# A nanobody against dihydropteroate synthase, mutation by mutation

We start with a nanobody of 125 residues, sitting against a patch of helices and loops on dihydropteroate synthase from Anaerovibrio. The structures and binding effects we discuss may be plausible, but all are computed, not measured.

The target, possibly one domain of the enzyme: MESHIITLSPLSSNDIEKELQSIQASARGIEIMKEKLIFRCFRITDVDTRAANILKQTMLSQGAEAAVSAGTVNLSASHTDVIIGATLHQLRNAVARLKEQPWGLEDIAHQIEKEYL

The starting binder: EVQLVESGGGVVQPGGSLRLSCAASGFTLSDDIMYWYRQAAGIERELIAAIVTDDITLYVDSVKGRFTISRDNSENTMYLQMNSLRAEDTGLYYCARNRLWLGPDEDPGKPSESWGQGTLVTVSS

Backbone model:
């Protein structure tokens, strides 16, 4: 029995548009897809734990992630650093929601937008 | 059509209790983050509590320990149990929605775009 060979090649986020062109994606397809394939992982420092709970649920609703400290869910700590993992598309959708949220989330949303979007 | 209807307000003496209800229609309440706001005369509407999940409830410091937000998903209704009421808790109480799930390019809207008519709580001796 002959097996077929599958090649798995990691791609750099810097090359995503060029890589999409190389598989002959349409110009409109490239515009839509590139933000869905560029991933960012970053830390937000000293977030109010009430805000962090809203932030985590907002990221989860987009299929992304926000890691928070152990004292966040039960509010035993007042603040937490937050590590976000999301595509640019997920960040764009999340930022739209966070601009309307309390406890410093609106400022966080503006900073994410400025830095990554 | 999305509607939020608050009820359960009334007049109560200091130290008393009330339970407010927020009946939701036109959406599934458990899909969203839900809020309670209050507005005292001459003051801007202020957030007092949020329910993120059934297990994650959030409060401003002035009500923490006295108020409990909860919801009954089978009745699509959110509650605010208010204990140890104080004169400064007097005001008009509103529930609000933060819609989490959006289609592509869909504007999330503002919590204020989903206000109900409110329910009045008066705490006086």
């Amino acid at each position: 029995m002959e097996s077929h060979i599958i090649t798995l090649s990691p791609l750099s986020s810097n090359d995503i548009e060029k890589e999409l062109q190389s598989i002959q994606a349409s110009a409109r397809g490239i515009e839509i897809m590139k933000e869905k394939l560029i991933f960012r992982c970053f830390r937000i420092t000293d977030v109010d734990t009430r805000a962090a709970n809203i932030l985590k649920q907002t990221m989860l609703s987009q299929g992304a992630e926000a890691a928070v400290s152990a004292g966040t869910v039960n509010l035993s700590a007042s603040h937490t650093d937050v590590i976000i993992g999301a595509t640019l598309h997920q960040l764009r959708n999340a930022v739209a929601r966070l601009k309307e949220q309390p406890w410093g989330l609106e400022d966080i949303a503006h900073q994410i937008e400025k830095e990554y979007l | 059509e999305v509607q939020l209807v608050e009820s359960g307000g009334g007049v109560v003496q200091p130290g008393g209790s009330l339970r407010l209800s927020c009946a939701a229609s036109g959406f599934t309440l458990s899909d969203d983050i839900m809020y309670w706001y209050r507005q005292a005369a001459g003051i801007e509407r202020e957030l007092i509590a949020a329910i993120v999940t059934d297990d994650i409830t959030l409060y401003v410091d002035s009500v923490k320990g006295r108020f409990t937000i909860s919801r009954d998903n089978s009745e699509n209704t959110m509650y605010l149990q208010m204990n140890s009421l104080r004169a400064e808790d007097t005001g008009l109480y509103y529930c609000a929605r933060n819609r989490l799930w959006l289609g592509p390019d869909e504007d999330p809207g503002k919590p204020s775009e989903s206000w109900g008519q409110g329910t009045l709580v008066t705490v006086s001796s």

We number each chain sequentially, without an antibody scheme. In the binder's CDR2, L58 nestles among target residues R50, I54, L75 and W103. From the framework, L47 covers the target's P102 and W103, and D61 forms a salt bridge with its R50. CDR1 meets target I54, Q57 and Q101, while CDR3 reaches target S61, Q62, R97 and E100. This design is our first baseline.

## Trial 1: L58N and Y59E

Together, L58N and Y59E in CDR2 are predicted to diminish binding. The variant cannot be placed reliably, so we reason from the old contacts. Binder Y59 bonds to target R50 through its backbone, whereas L58 uses a hydrophobic side chain. Losing that leucine is the likelier cause, though the pair leaves this open.

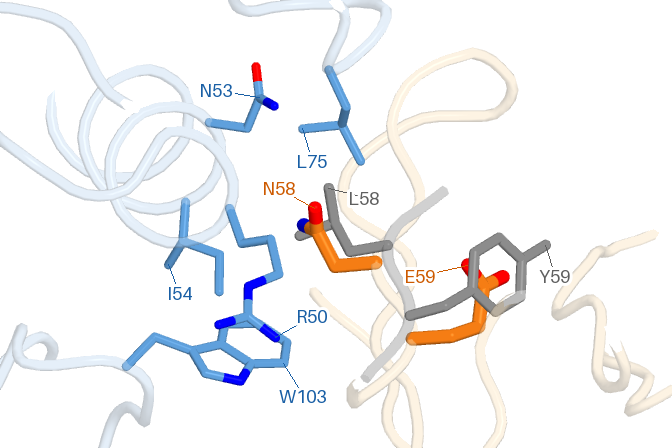
L58N and Y59E, with old side chains gray, new ones orange, and target R50, N53, I54, L75 and W103 blue. These views use one predicted model apiece and draw its polar contacts as dashes; the text follows the consensus of the predictions, so the two can differ.

## Trial 2: R99G and E106D

In CDR3, R99G with E106D scores about level with the baseline, and we keep neither. Glycine preserves the backbone hydrogen bond to target R97, and neither acid at 106 makes a steady contact. Binder L102 slips off R97 at no apparent cost.

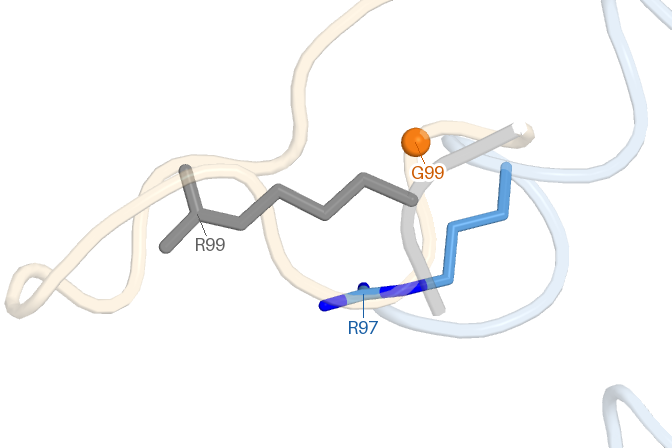
R99G beside target R97.

## Trial 3: V52S

The CDR2 mutation V52S scores below the baseline. Valine rests against target Q57, and with serine no dependable pose emerges. A smaller, polar side chain probably covers that glutamine less well.

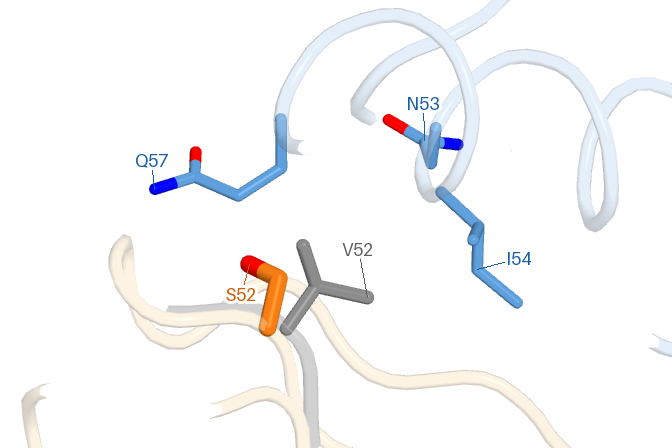
V52S laid onto the earlier design's pose, with target N53, I54 and Q57.

## Trial 4: Y35E

Y35E, in CDR1, leaves predicted binding about unchanged, so tyrosine stays. The ring's packing against target Q101 goes, as does binder W101's contact with target S61. Glutamate still hydrogen-bonds to Q101, which suggests that this bond is the position's main job.

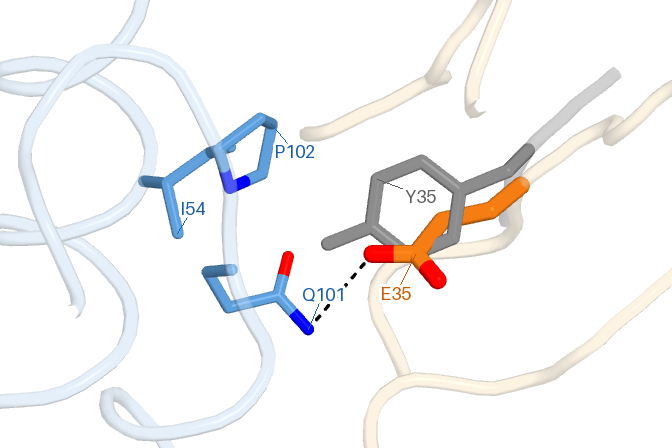
Y35E with target I54, Q101 and P102.

## Trial 5: G109A

G109A, in CDR3, is predicted to boost binding and enters the baseline. Glycine has no lasting contact, and alanine only grazes target A96. So light a touch does little to explain the gain.

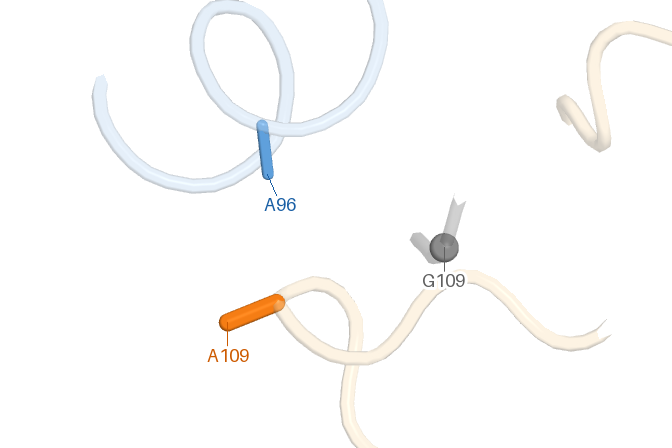
G109A near target A96, with the old binder laid onto the new pose.

## Trial 6: L100D

Staying in CDR3, we find that L100D scores far below the baseline. Leucine lies against target T58 and S61, with backbone bonds to Q62 and R97. The aspartate variant has no reliable placement, plausibly because burying a charge here is costly.

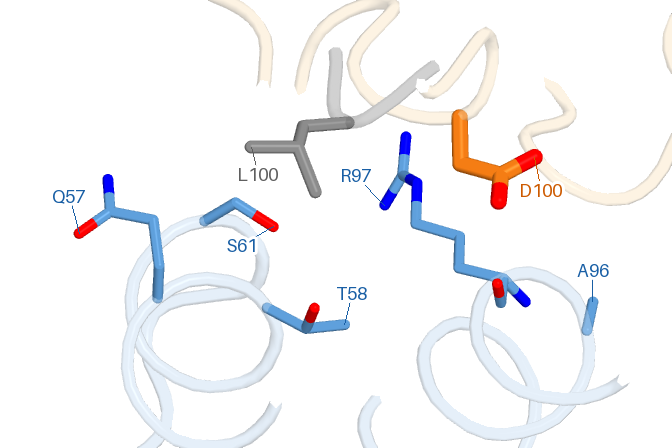
L100D with target Q57, T58, S61, A96 and R97.

## Trial 7: W101K and L102V

The CDR3 neighbours W101K and L102V make little difference to predicted binding, and the baseline stands. Lysine gives up tryptophan's contact with target S61, valine only brushes the R97 that leucine leans against, and binder L100 loses its backbone bond to R97. Apparently the large aromatic ring is dispensable.

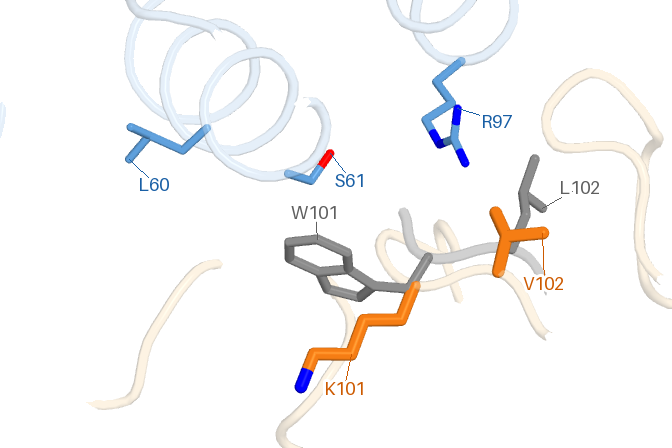
W101K and L102V with target L60, S61 and R97.

## Trial 8: W101K and E113L

Paired with E113L, also in CDR3, W101K scores above the baseline, and we carry both forward. Lysine again lets go of target S61. But where E113 has no steady partner, L113 lies against target E100 and makes a backbone hydrogen bond to it. Binder V60 also meets target W103.

Removing a negative charge near E100 may let the loop settle closer. That points toward E113L, although we never see it alone.

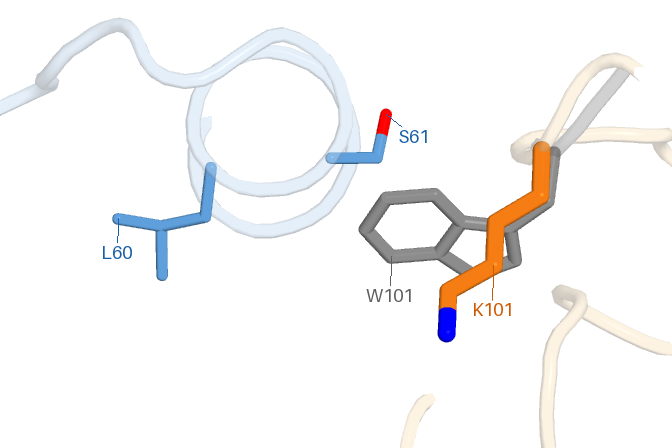
W101K with target L60 and S61.

## Trial 9: Y59T and N98D

Predicted binding diminishes with Y59T in CDR2 and N98D in CDR3. Threonine keeps the backbone bond to target R50. Aspartate hydrogen-bonds to target Q101, which asparagine only skims, and binder Y35 and P108 gain contacts with target P102 and N93, respectively.

However, binder I33 leaves target Q57, and L100 loses its backbone bonds to target Q62 and R97. Those losses may outweigh the gains, so a new hydrogen bond is no guarantee of progress.

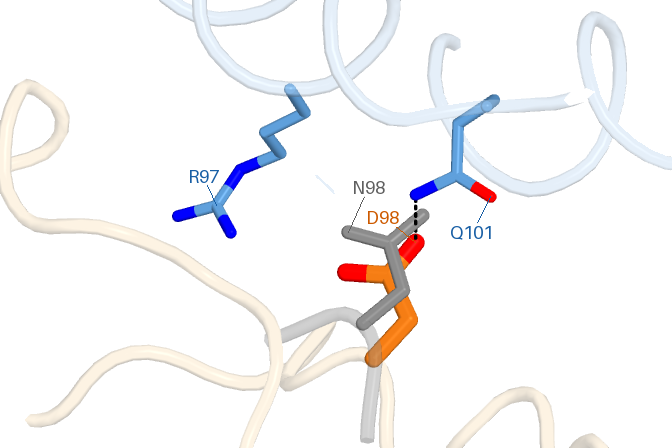
N98D with target R97 and Q101.

## Trial 10: Y59F

Y59F roughly ties with the baseline and is not kept. The backbone bond to target R50 survives, so the tyrosine hydroxyl seems to add little.

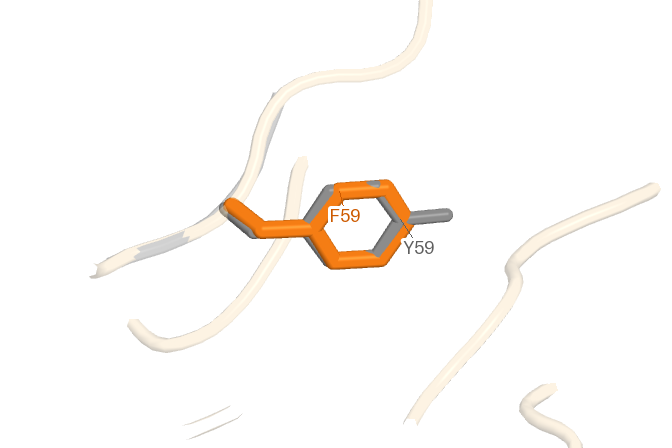
Y59F, with no target residue near enough to draw.

## Trial 11: A109S and L113I

With A109S and L113I in CDR3, predicted binding holds steady, and the baseline stays. Position 109 has no steady contact before or after. Isoleucine still rests on target E100 but lacks the backbone bond. Perhaps in compensation, binder K101 gains a backbone bond to target R97, and L102 reaches target N93.

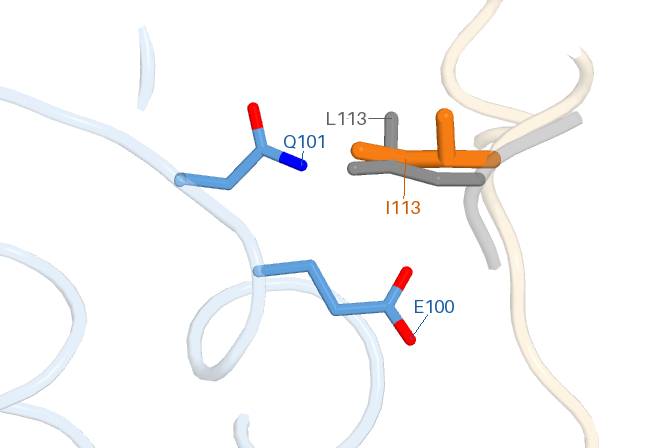
L113I with target E100 and Q101.

## Trial 12: L102V

On its own, L102V is predicted to boost binding, and it joins the baseline. Leucine contacts target R97, while valine contacts both R97 and N93. Binder K101 adds a backbone bond to R97, E106 a salt bridge to it, and S112 a backbone bond to target E100.

The shorter side chain may let the whole loop seat better. Recall that valine hardly reaches R97 in trial 7, before L113 is present, so its fit seems to depend on context.

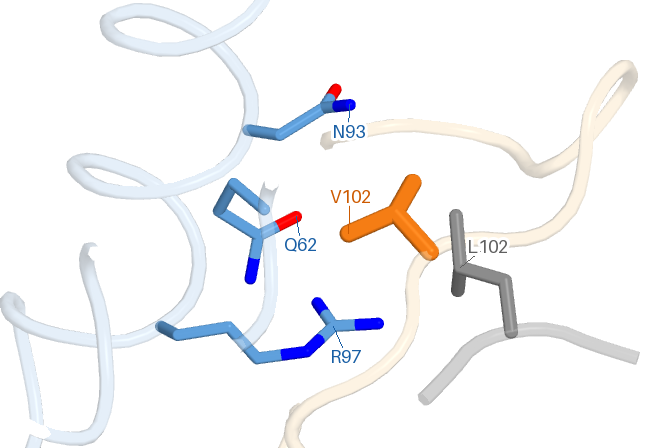
L102V with target Q62, N93 and R97.

## Trial 13: L100S

L100S scores below the baseline. Serine keeps the backbone bonds to target Q62 and R97 and adds one to S61, but leucine's packing against S61 goes, and binder V102 leaves target N93. Hydrogen bonds apparently cannot replace nonpolar bulk here.

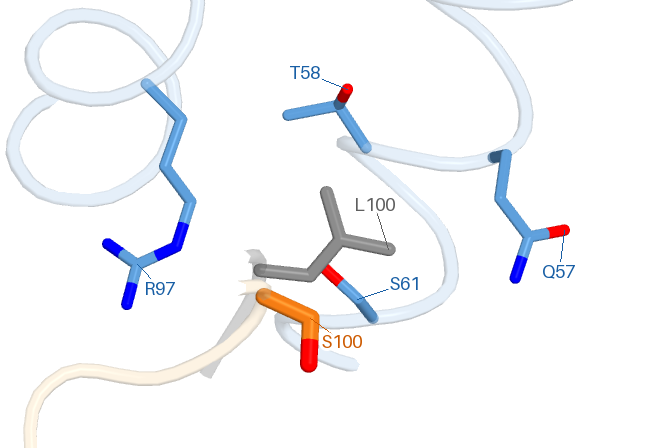
L100S with target Q57, T58, S61 and R97.

## Trial 14: L100F and A109G

Combining L100F with A109G is predicted to boost binding, and we keep both. Phenylalanine lies across target Q57 and T58, and its backbone bonds to S61 instead of Q62 and R97. Binder A50 gains contact with target W103, and K101 with S61, while binder I33, N98 and R99 lose contacts to Q57, Q101 and R97, respectively.

Position 109 has no steady contact either way. The ring is therefore the likelier contributor, in keeping with the aspartate and serine results, but its effect is not isolated.

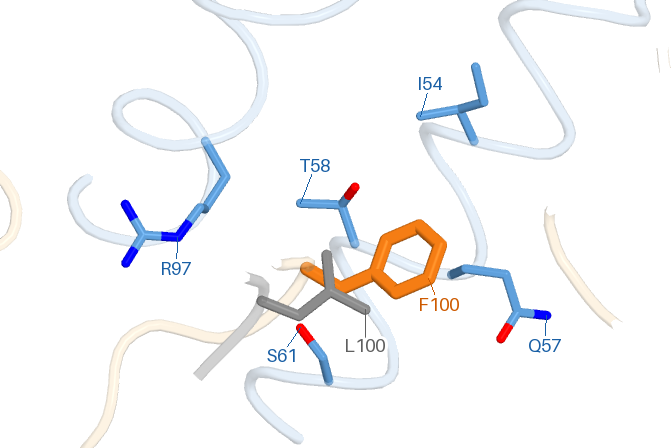
L100F with target I54, Q57, T58, S61 and R97.

## Trial 15: L58Y

Back in CDR2, L58Y is predicted to diminish binding sharply. Leucine fits among target R50, I54, L75 and W103, whereas the tyrosine variant yields no trustworthy pose. This pocket probably cannot accommodate a larger ring with a polar tip.

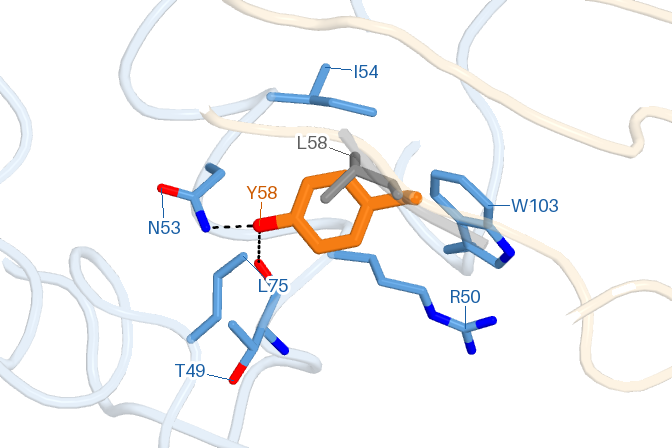
L58Y with target T49, R50, N53, I54, L75 and W103.

## Trial 16: Y35D and E106R

Y35D in CDR1 with E106R in CDR3 scores far below the baseline. Beforehand, Y35 bonds to target Q101 and touches P102, and E106 pairs with target R97; afterward, the pose is uncertain. Aspartate may be too short for the bond that tyrosine and glutamate both make, and arginine may repel R97. We cannot apportion the loss.

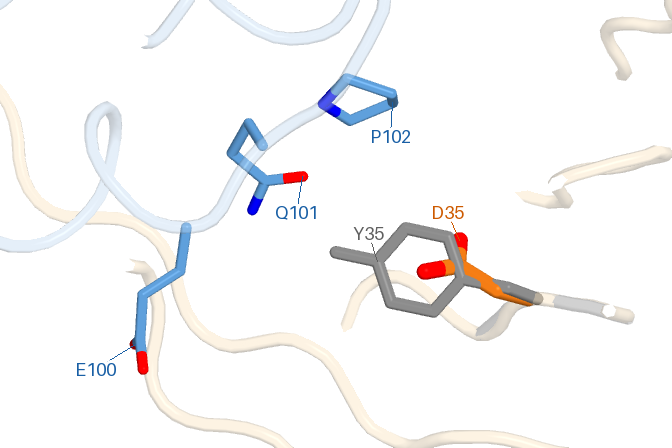
Y35D laid onto the earlier design's pose, with target E100, Q101 and P102.

## L100F, W101K, L102V and E113L together

The best design comes from trial 14 and carries these four mutations, with position 109 back at glycine. It scores far above the start, and its interface is predicted with confidence.

Its sequence: EVQLVESGGGVVQPGGSLRLSCAASGFTLSDDIMYWYRQAAGIERELIAAIVTDDITLYVDSVKGRFTISRDNSENTMYLQMNSLRAEDTGLYYCARNRFKVGPDEDPGKPSLSWGQGTLVTVSS

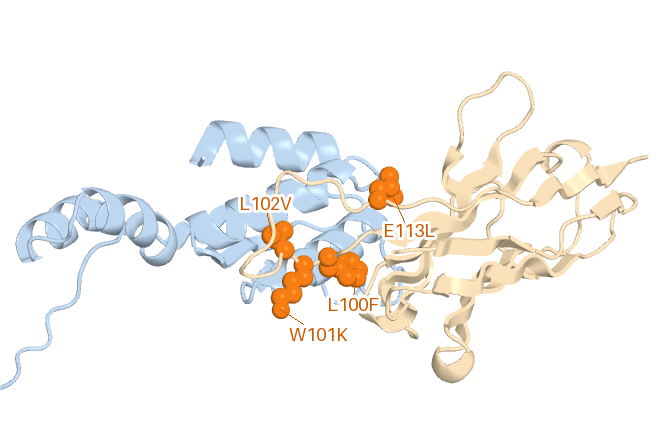
The final complex, with the target pale blue, the binder pale orange, and side chains that differ from the start as orange spheres.

So what does this target want? The predictions favor leucine at binder position 58, in the pocket formed by target R50, I54, L75 and W103, and valine at 52 against target Q57. At binder 100 they favor a large hydrophobic side chain, and at 35 one long enough to hydrogen-bond to target Q101.

Along CDR3, the favored combination is a compact valine at 102 and an acid at 106, both facing target R97, with an aliphatic residue at 113 beside target E100. Binder positions 59, 99 and 101 tolerate some change. The predictions argue against small polar residues at 52 and 100, above all aspartate at 100, against polar or bulkier replacements at 58, and against combining a short acid at 35 with a positive charge at 106.